Researcher: The target is a DUF2087 domain-containing protein from Oscillospiraceae: MTAPELSAQEKERILRGAVSSLSPLRLKVLPSKTAKKLVVLEAVAELFYPGETYTQAEVNARLEEIYPDPVTLRRDLVDFHFLCRTSDGARYWRPEPMQK

The starting binder is a nanobody, numbered sequentially along its chain: QVQLQESGGGLVQAGGSLRLSCAASAADVLLSPMGWYRQAPGKERAAAAAAYLFGSTYAADSVKGRFTISRDNAKNTVYLQMNSLKPEDTAVYYCAARLLFDGGYAYWGQGTQVTVSS

The predicted pose of the binder on its target:
């Protein structure tokens, strides 16, 4: 799921406003408004490589490097369809990104 | 508009090493992924390695363990360290990149020749 109504420049501005650093990635805030949240989640999904699966602990460990509440971030990634998971939560994966 | 400039190619003996660099013309854009494709004579262009903005990387099976990709996000520059080179690594290497938030066309460099002699 993306925020298709925003330009790339607008998305970049939103992301820059939500991070304390881009390299390394560090979030200072996870926006509560859906349009801004989607932009941040789209960027955060880049932490996961298409074609791999991850356990919940592996997902949390990667997210913890960028945000102190990895569980909330993981739930949002799943809720907004940037990550998929099995119903029992054993495996997570990034769906194929938009390809061109 | 993003332009990509490759450097670091050349002629090397088998077993040797080369380091390729690719810099984007504008440092203020968010590019993900940035990486390298290669095209050997008579073959289709194929992905060799890519680095995503926030740390994930990809390497083709044929180069895993020998090629290491890295990037400097502040400079929008990606590096390909190529070790233990083999004659079959001989190809034109093309830098490629996409905008993080716009899944449009990839930007491509002009290519740099890598030749590995026996």
């Amino acid at each position: 799921m993306t925020a298709p109504e925003l330009s790339a420049q607008e998305k970049e501005r939103i992301l820059r406003g939500a991070v304390s650093s881009l390299s390394p990635l560090r979030l200072k805030v996870l926006p509560s408004k859906t349009a801004k949240k989607l932009v941040v989640l789209e960027a955060v999904a880049e932490l996961f490589y298409p074609g791999e699966t991850y356990t919940q602990a592996e997902v949390n460990a990667r997210l913890e490097e960028i945000y102190p509440d990895p569980v909330t971030l993981r739930r949002d990634l799943v809720d907004f369809h940037f990550l998929c998971r099995t119903s029992d939560g054993a495996r997570y994966w990034r769906p194929e990104p938009m390809q061109k | 508009q993003v332009q990509l400039q490759e450097s670091g190619g050349g002629l090397v003996q088998a077993g040797g090493s080369l380091r390729l660099s690719c810099a984007a013309s504008a440092a203020d854009v968010l590019l993900s992924p940035m990486g390298w494709y290669r095209q050997a004579p008579g073959k289709e262009r194929a992905a060799a390695a890519a680095a995503y903005l926030f740390g994930s990387t990809y390497a083709a099976d044929s180069v895993k363990g020998r090629f290491t990709i890295s990037r400097d996000n502040a400079k929008n520059t990606v590096y390909l360290q190529m070790n233990s080179l083999k004659p079959e690594d001989t190809a034109v290497y093309y830098c490629a990149a996409r905008l993080l938030f716009d899944g449009g066309y990839a930007y491509w460099g002009q290519g740099t020749q890598v030749t590995v002699s026996s």

How does it sit?

Modeller: In the binder's CDR1, the Asp28 backbone hydrogen-bonds to target Arg16, Leu30 rests on target Glu12, and Ser32 hydrogen-bonds to target Glu46. In CDR2, Phe54 lies against target Leu22, Leu25, Ala43 and Glu46, while Tyr52, Ser56 and Tyr58 gather around target Tyr49. From CDR3, Leu100 meets target Glu46, and Phe101 covers a helical patch of target Ala8, Lys11, Glu12, Leu15, Val39 and Glu42. All structures and outcomes here are computed, not measured. Each design is built on, and compared with, the best so far, the incumbent.

Researcher: What do F54L in CDR2 and G103D in CDR3 do?

Modeller: They are predicted to impair binding. No reliable pose emerges. Leucine may cover the greasy patch around target Leu22 and Leu25 less fully than phenylalanine. But replacing binder Gly103, which has no stable contact, adds charge and restricts the backbone, so either mutation could be responsible.

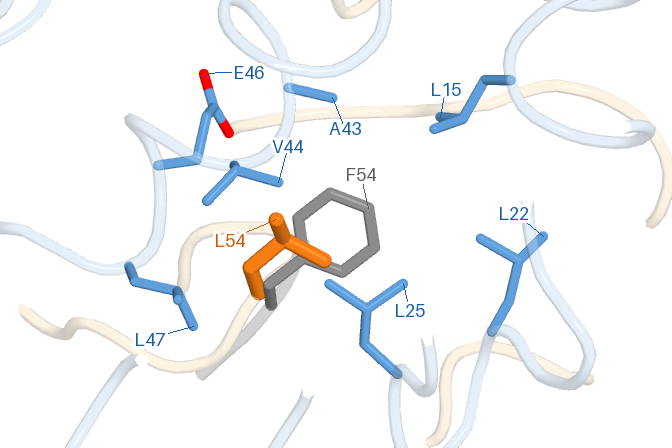
F54L beside target Leu22, Leu25, Ala43 and Glu46, with the old side chain gray, the new one orange and target residues blue. The close-ups each come from a single predicted structure, whose polar contacts are dashed; the text follows the consensus of the predictions, so the two can differ.

Researcher: And Y52F with Y58T, both in CDR2?

Modeller: Predicted binding is essentially unchanged, and the starting design stays. Binder residue 52, now without its hydroxyl, shifts from target Tyr49 to Glu46 and Pro50. The smaller Thr58 still reaches target Tyr49, and binder Leu30 picks up target Arg16. The rearrangements seem to balance.

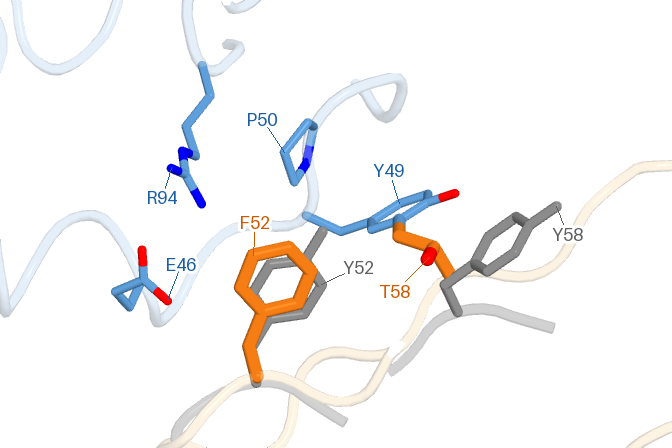
Y52F and Y58T with target Glu46, Tyr49, Pro50 and Arg94.

Researcher: What about R98E and F101E in CDR3?

Modeller: Predicted binding is far weaker, with no dependable pose. In the incumbent, Arg98 only grazes target Lys100, whereas Phe101 covers the helical patch. Losing that ring and adding negative charge near target Glu12 and Glu42 is a plausible cause, though the mutations are not separated.

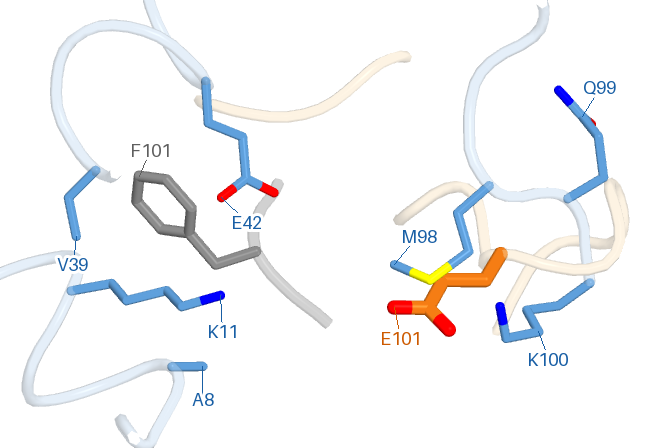
F101E laid onto the incumbent's pose, near target Ala8, Lys11, Val39 and Glu42.

Researcher: How about T57I in CDR2 with F101Y in CDR3?

Modeller: The pair is predicted to improve binding, and this design becomes the incumbent. Where binder Thr57 only brushes target Tyr49, the more hydrophobic isoleucine settles against it. Binder Tyr101 keeps most of the helical patch, and its hydroxyl presumably supplies the new hydrogen bond to the backbone of target Val39. Binder Leu53 and Ser56 gain backbone hydrogen bonds with target Glu46, while Leu100 leaves it. Either mutation, or both, could account for the gain.

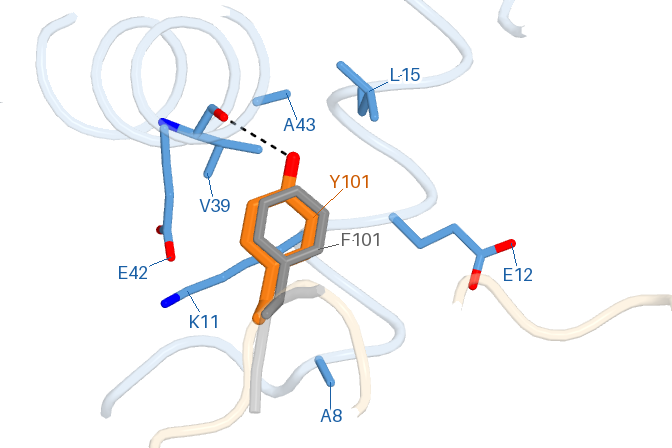
F101Y among target Ala8, Lys11, Glu12, Val39 and Glu42.

Researcher: What happens with Y52F plus Y105L in CDR3?

Modeller: This design has weaker predicted binding. The incumbent's Tyr52 now lies against target Glu46, Pro50 and Arg94, and phenylalanine trades that arginine for target Tyr49. Binder Ser56 loses its hydrogen bond to Arg94, and binder Tyr58 replaces Ile57 on Tyr49. Those losses may matter, but an indirect effect of Y105L remains possible, although neither side chain there holds a target contact.

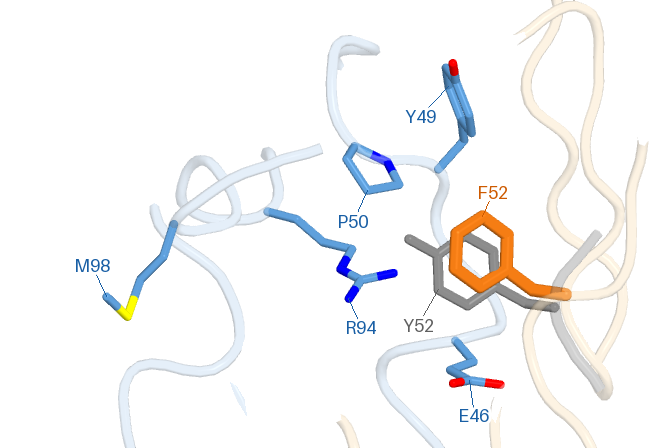
Y52F with target Glu46, Tyr49, Pro50 and Arg94.

Researcher: And D28T in CDR1 with G103S in CDR3?

Modeller: Together they are predicted to impair binding. Binder Asp28 now only skims target Glu12 and Arg16. Thr28 makes a backbone hydrogen bond to that arginine, binder Leu30 gains one to the glutamate, and position 103 has no lasting contact either way. These added bonds do not explain the decline.

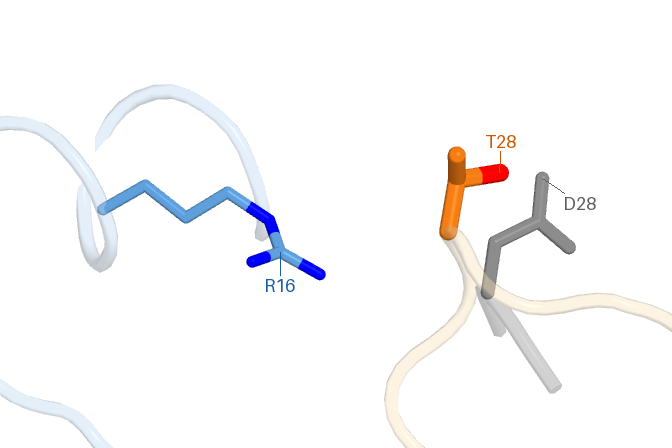
D28T beside target Arg16.

Researcher: What if D28T is paired with Y52F?

Modeller: Predicted binding is weaker. Binder Thr28 just grazes target Glu12, and Phe52 keeps target Glu46 but loses Pro50 and Arg94. Binder Leu53 and Ser56 lose backbone hydrogen bonds with target Glu46, and Ser56 also loses its bond to target Phe48, suggesting a looser CDR2.

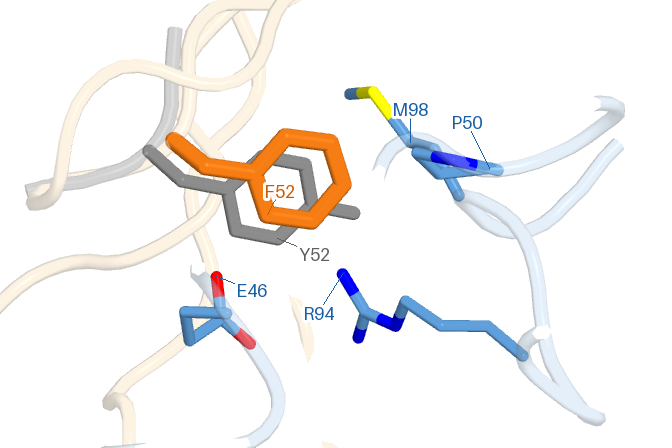
Y52F with target Glu46, Pro50, Arg94 and Met98.

Researcher: And D28T alone?

Modeller: By itself it is predicted to impair binding, so it may contribute to both preceding results. Threonine, like aspartate, hardly reaches target Glu12 and Arg16. Binder Leu30 gains a backbone hydrogen bond to Glu12, but Leu53 and Ser56 lose theirs with target Glu46, and Phe54 leaves target Leu15. Perhaps aspartate's charge suits the nearby arginine, or it helps shape CDR1.

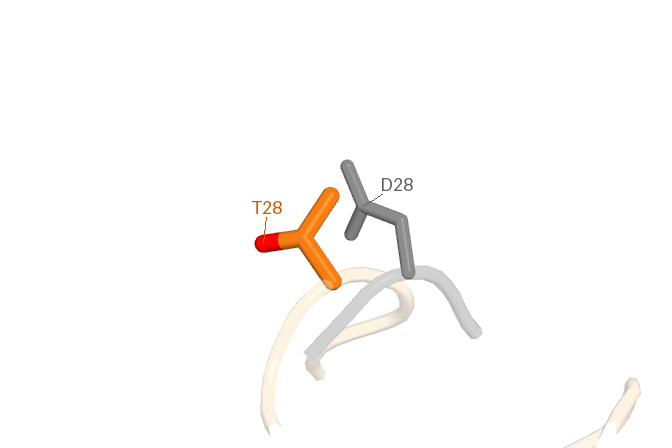
D28T, with no target residue close enough to be drawn.

Researcher: What do L53F in CDR2 and Y101D in CDR3 give?

Modeller: Much weaker predicted binding, and no trustworthy pose. Binder Leu53 bonds to target Glu46 through its backbone, which a bulkier side chain might displace. Aspartate at 101 removes the ring covering the helical patch and brings a charge toward target Glu12 and Glu42. That echoes the design containing F101E, though neither isolates the acid's effect.

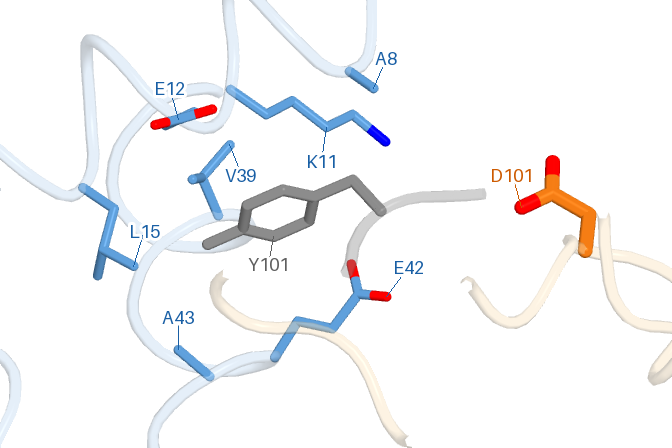
Y101D laid onto the incumbent's pose, near target Lys11, Glu12, Val39 and Glu42.

Researcher: How do F54V and S56I fare in CDR2?

Modeller: They are predicted to impair binding severely, leaving the pose uncertain. Valine probably cannot span the target Leu15, Leu22 and Leu25 that binder Phe54 covers. Binder Ser56 hydrogen-bonds to target Arg94 and the backbones of Glu46 and Phe48, and isoleucine offers bulk in place of its hydroxyl. Both changes could be costly.

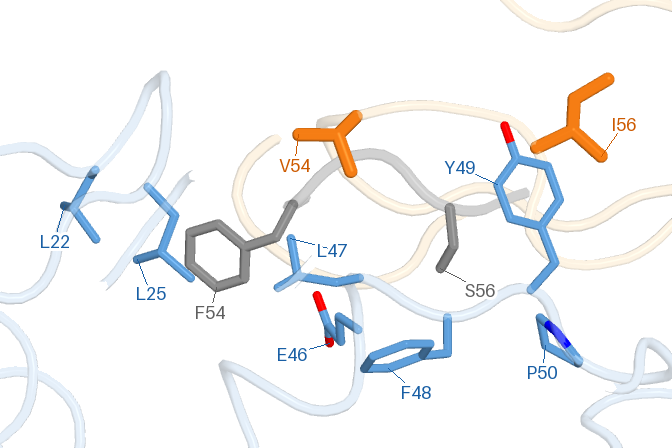
F54V and S56I laid onto the incumbent's pose, near target Leu22, Leu25, Glu46 and Phe48.

Researcher: And I57L with Y58S, further along that loop?

Modeller: Predicted binding is far weaker, and the binder cannot be placed reliably. Its Ile57 leans on target Tyr49, and leucine's different branching may fit less well. Binder Tyr58 has no stable contact in this incumbent, but its ring might support the loop. The cause remains unresolved.

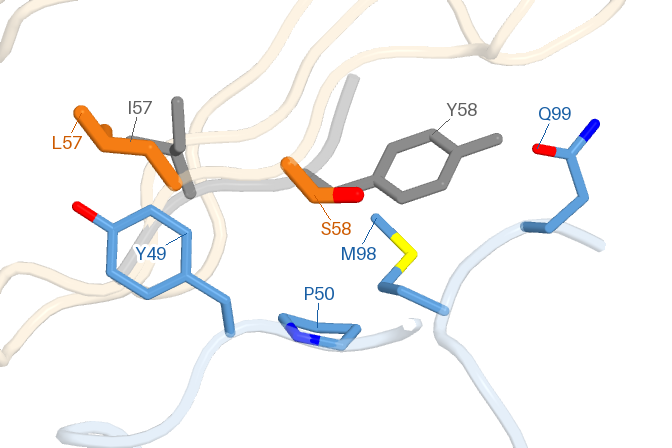
I57L and Y58S laid onto the incumbent's pose, near target Tyr49, Pro50, Met98 and Gln99.

Researcher: What about L31I in CDR1 with Y52F?

Modeller: Predicted binding is stronger, and both mutations pass into the incumbent. Neither side chain at binder position 31 holds a target contact. Phe52 keeps target Glu46, Pro50 and Arg94 and adds Met98, a suitable partner for a nonpolar ring. Binder Ala50 also meets Met98, Tyr58 meets Pro50, and framework Tyr37 hydrogen-bonds to the backbone of target Gln99, so the interface spreads onto the target's C-terminal tail. Since the other designs containing Y52F show no gain, Ile31 may act indirectly, or the combination may matter.

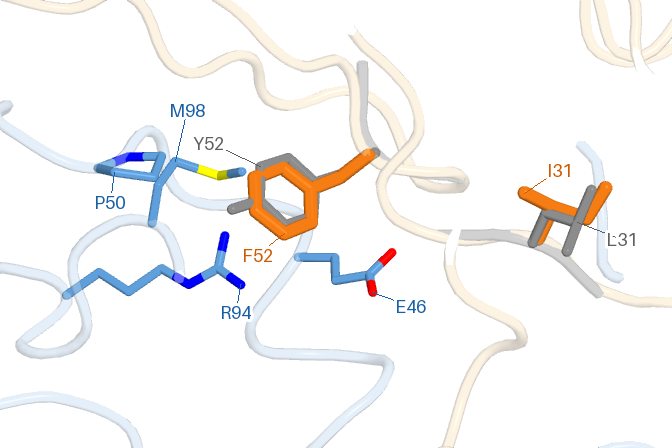
Y52F and L31I with target Glu46, Pro50, Arg94 and Met98.

Researcher: What does Y58V do in CDR2?

Modeller: It is predicted to impair binding. Binder Tyr58 now lies across target Pro50 and Met98, and valine holds neither. Binder Tyr37 and Ala50 lose their tail contacts, and Arg98 loses a salt bridge with target Glu42. The ring's reach seems to matter once the tail is engaged, which would fit the earlier tolerance of Y58T alongside Y52F.

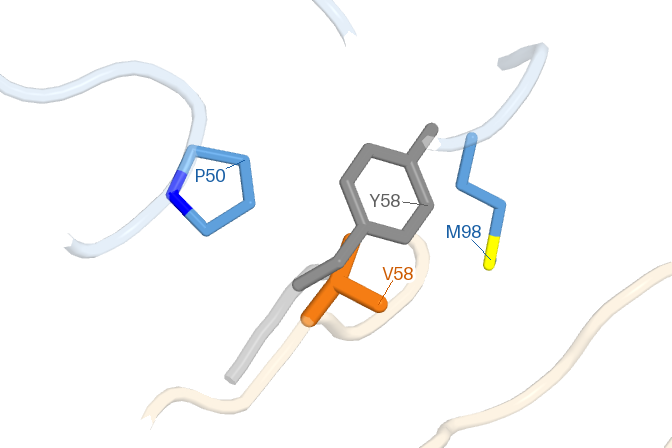
Y58V beside target Pro50 and Met98.

Researcher: And S56I in CDR2 with Y105L in CDR3?

Modeller: That design's predicted binding is much weaker. Binder Ile56 touches target Leu47, Phe48 and Tyr49 but makes none of serine's hydrogen bonds. Binder Tyr105 now rests on target Met98 and Gln99, and leucine gives up both. Binder Tyr37 and Ala50 also lose their tail contacts, and Phe52 moves from target Glu46 to Tyr49. New packing apparently cannot compensate, though each mutation's share is unknown.

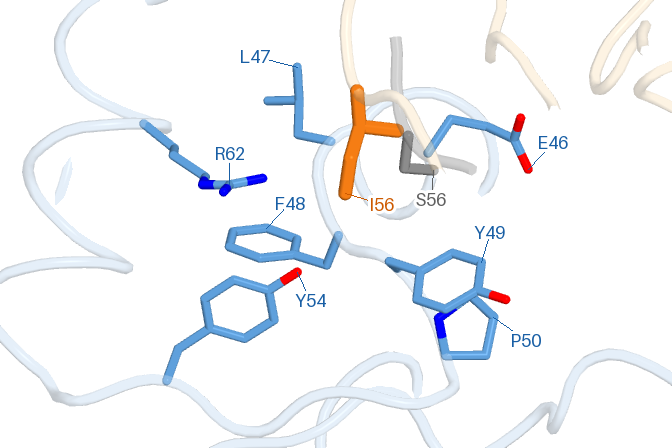
S56I with target Glu46, Leu47, Phe48 and Tyr49.

Researcher: How about L30F in CDR1?

Modeller: It is predicted to impair binding greatly. Binder Leu30 lies against target Glu12 and Arg16. Phenylalanine keeps both, adds a backbone hydrogen bond to Glu12, and reaches target Leu15 and Leu22. Binder Phe54 already uses those leucines, and it loses its backbone hydrogen bond to target Glu46. The rings may crowd each other, so extra contacts need not mean a better fit.

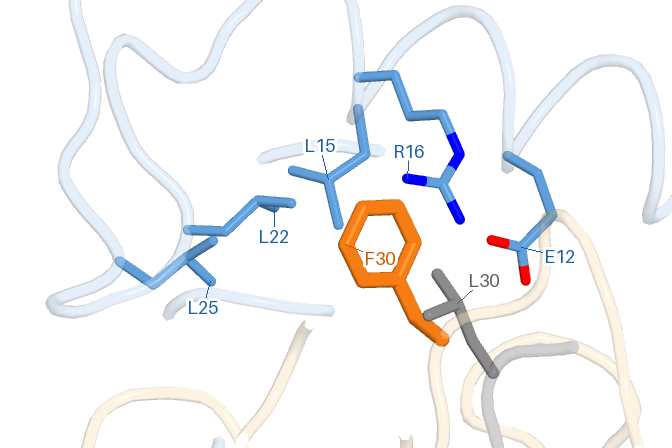
L30F among target Glu12, Leu15, Arg16 and Leu22.

Researcher: And S32N, also in CDR1?

Modeller: Predicted binding is far weaker, with no credible pose. Binder Ser32 hydrogen-bonds to target Glu46. Asparagine can also donate hydrogen bonds, but it is longer, so the position probably needs serine's size and geometry as well as its polarity.

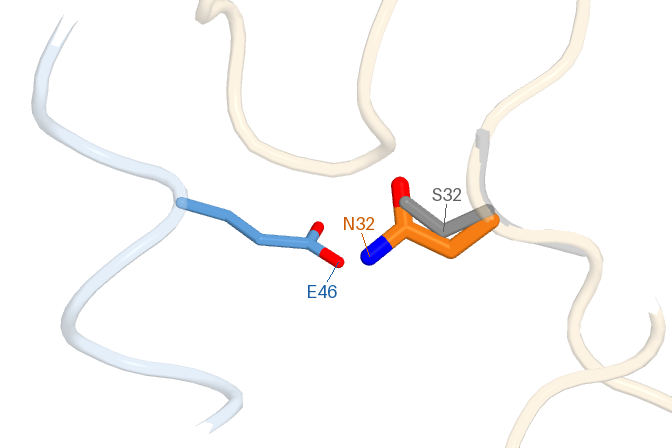
S32N laid onto the incumbent's pose, beside target Glu46.

Researcher: What does G103S do alone in CDR3?

Modeller: It is predicted to improve binding and joins the incumbent. Serine, like glycine, only brushes target Gln99. Binder Arg98 settles against Gln99 and gives up its salt bridge with target Glu42, while binder Tyr105 leaves target Met98. These contacts do not clearly explain the gain, though serine may steady the loop. The earlier decline with G103S may reflect its partner, D28T, or the different incumbent.

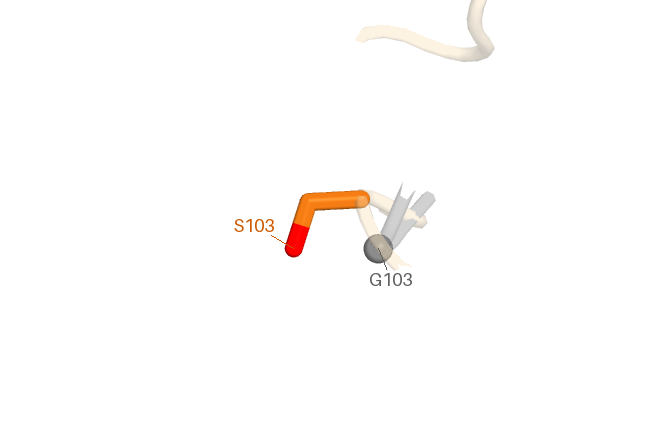
G103S, with no target residue close enough to be drawn.

Researcher: Which design is best overall?

Modeller: The one carrying L31I, Y52F, T57I, F101Y and G103S. Its predicted binding is far stronger than the starting design's, and its interface is modelled with confidence. Its sequence is: QVQLQESGGGLVQAGGSLRLSCAASAADVLISPMGWYRQAPGKERAAAAAAFLFGSIYAADSVKGRFTISRDNAKNTVYLQMNSLKPEDTAVYYCAARLLYDSGYAYWGQGTQVTVSS

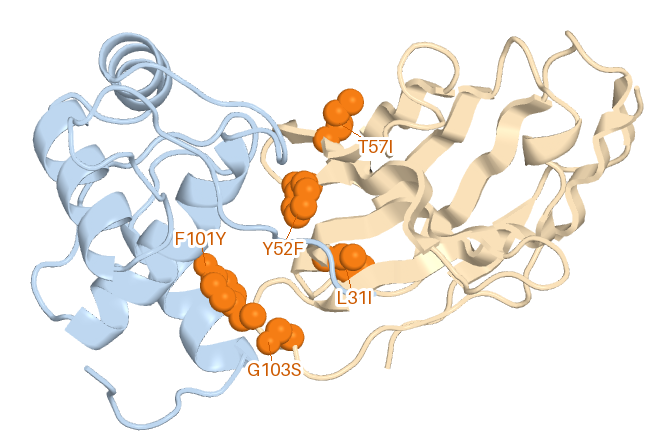
The final complex, with the target pale blue, the binder pale orange and side chains that differ from the start as orange spheres.

Researcher: So what does this target want from a binder?

Modeller: The predictions favor aromatic rings on two patches: binder Tyr101 on the helices, hydrogen-bonded to the backbone of target Val39, and binder Phe54 over target Leu15, Leu22 and Leu25. Target Glu46 is the polar hub, held by small serines at binder positions 32 and 56 and by the CDR2 backbone. Binder Ile57 covers target Tyr49, while rings at 52 and 58, with framework Tyr37, extend the interface to target Met98 and its neighbours. At the binder's margins, they favor Asp28, Leu30 and Ser103, plus Ile31 in combination with Phe52.

They disfavor a ring at binder position 30, asparagine at 32, threonine at 28 and a shortened side chain at 58 once the tail is engaged. On the evidence of paired mutations only, they also argue against acids at 101, smaller aliphatic side chains at 54, isoleucine at 56 and leucine at 105.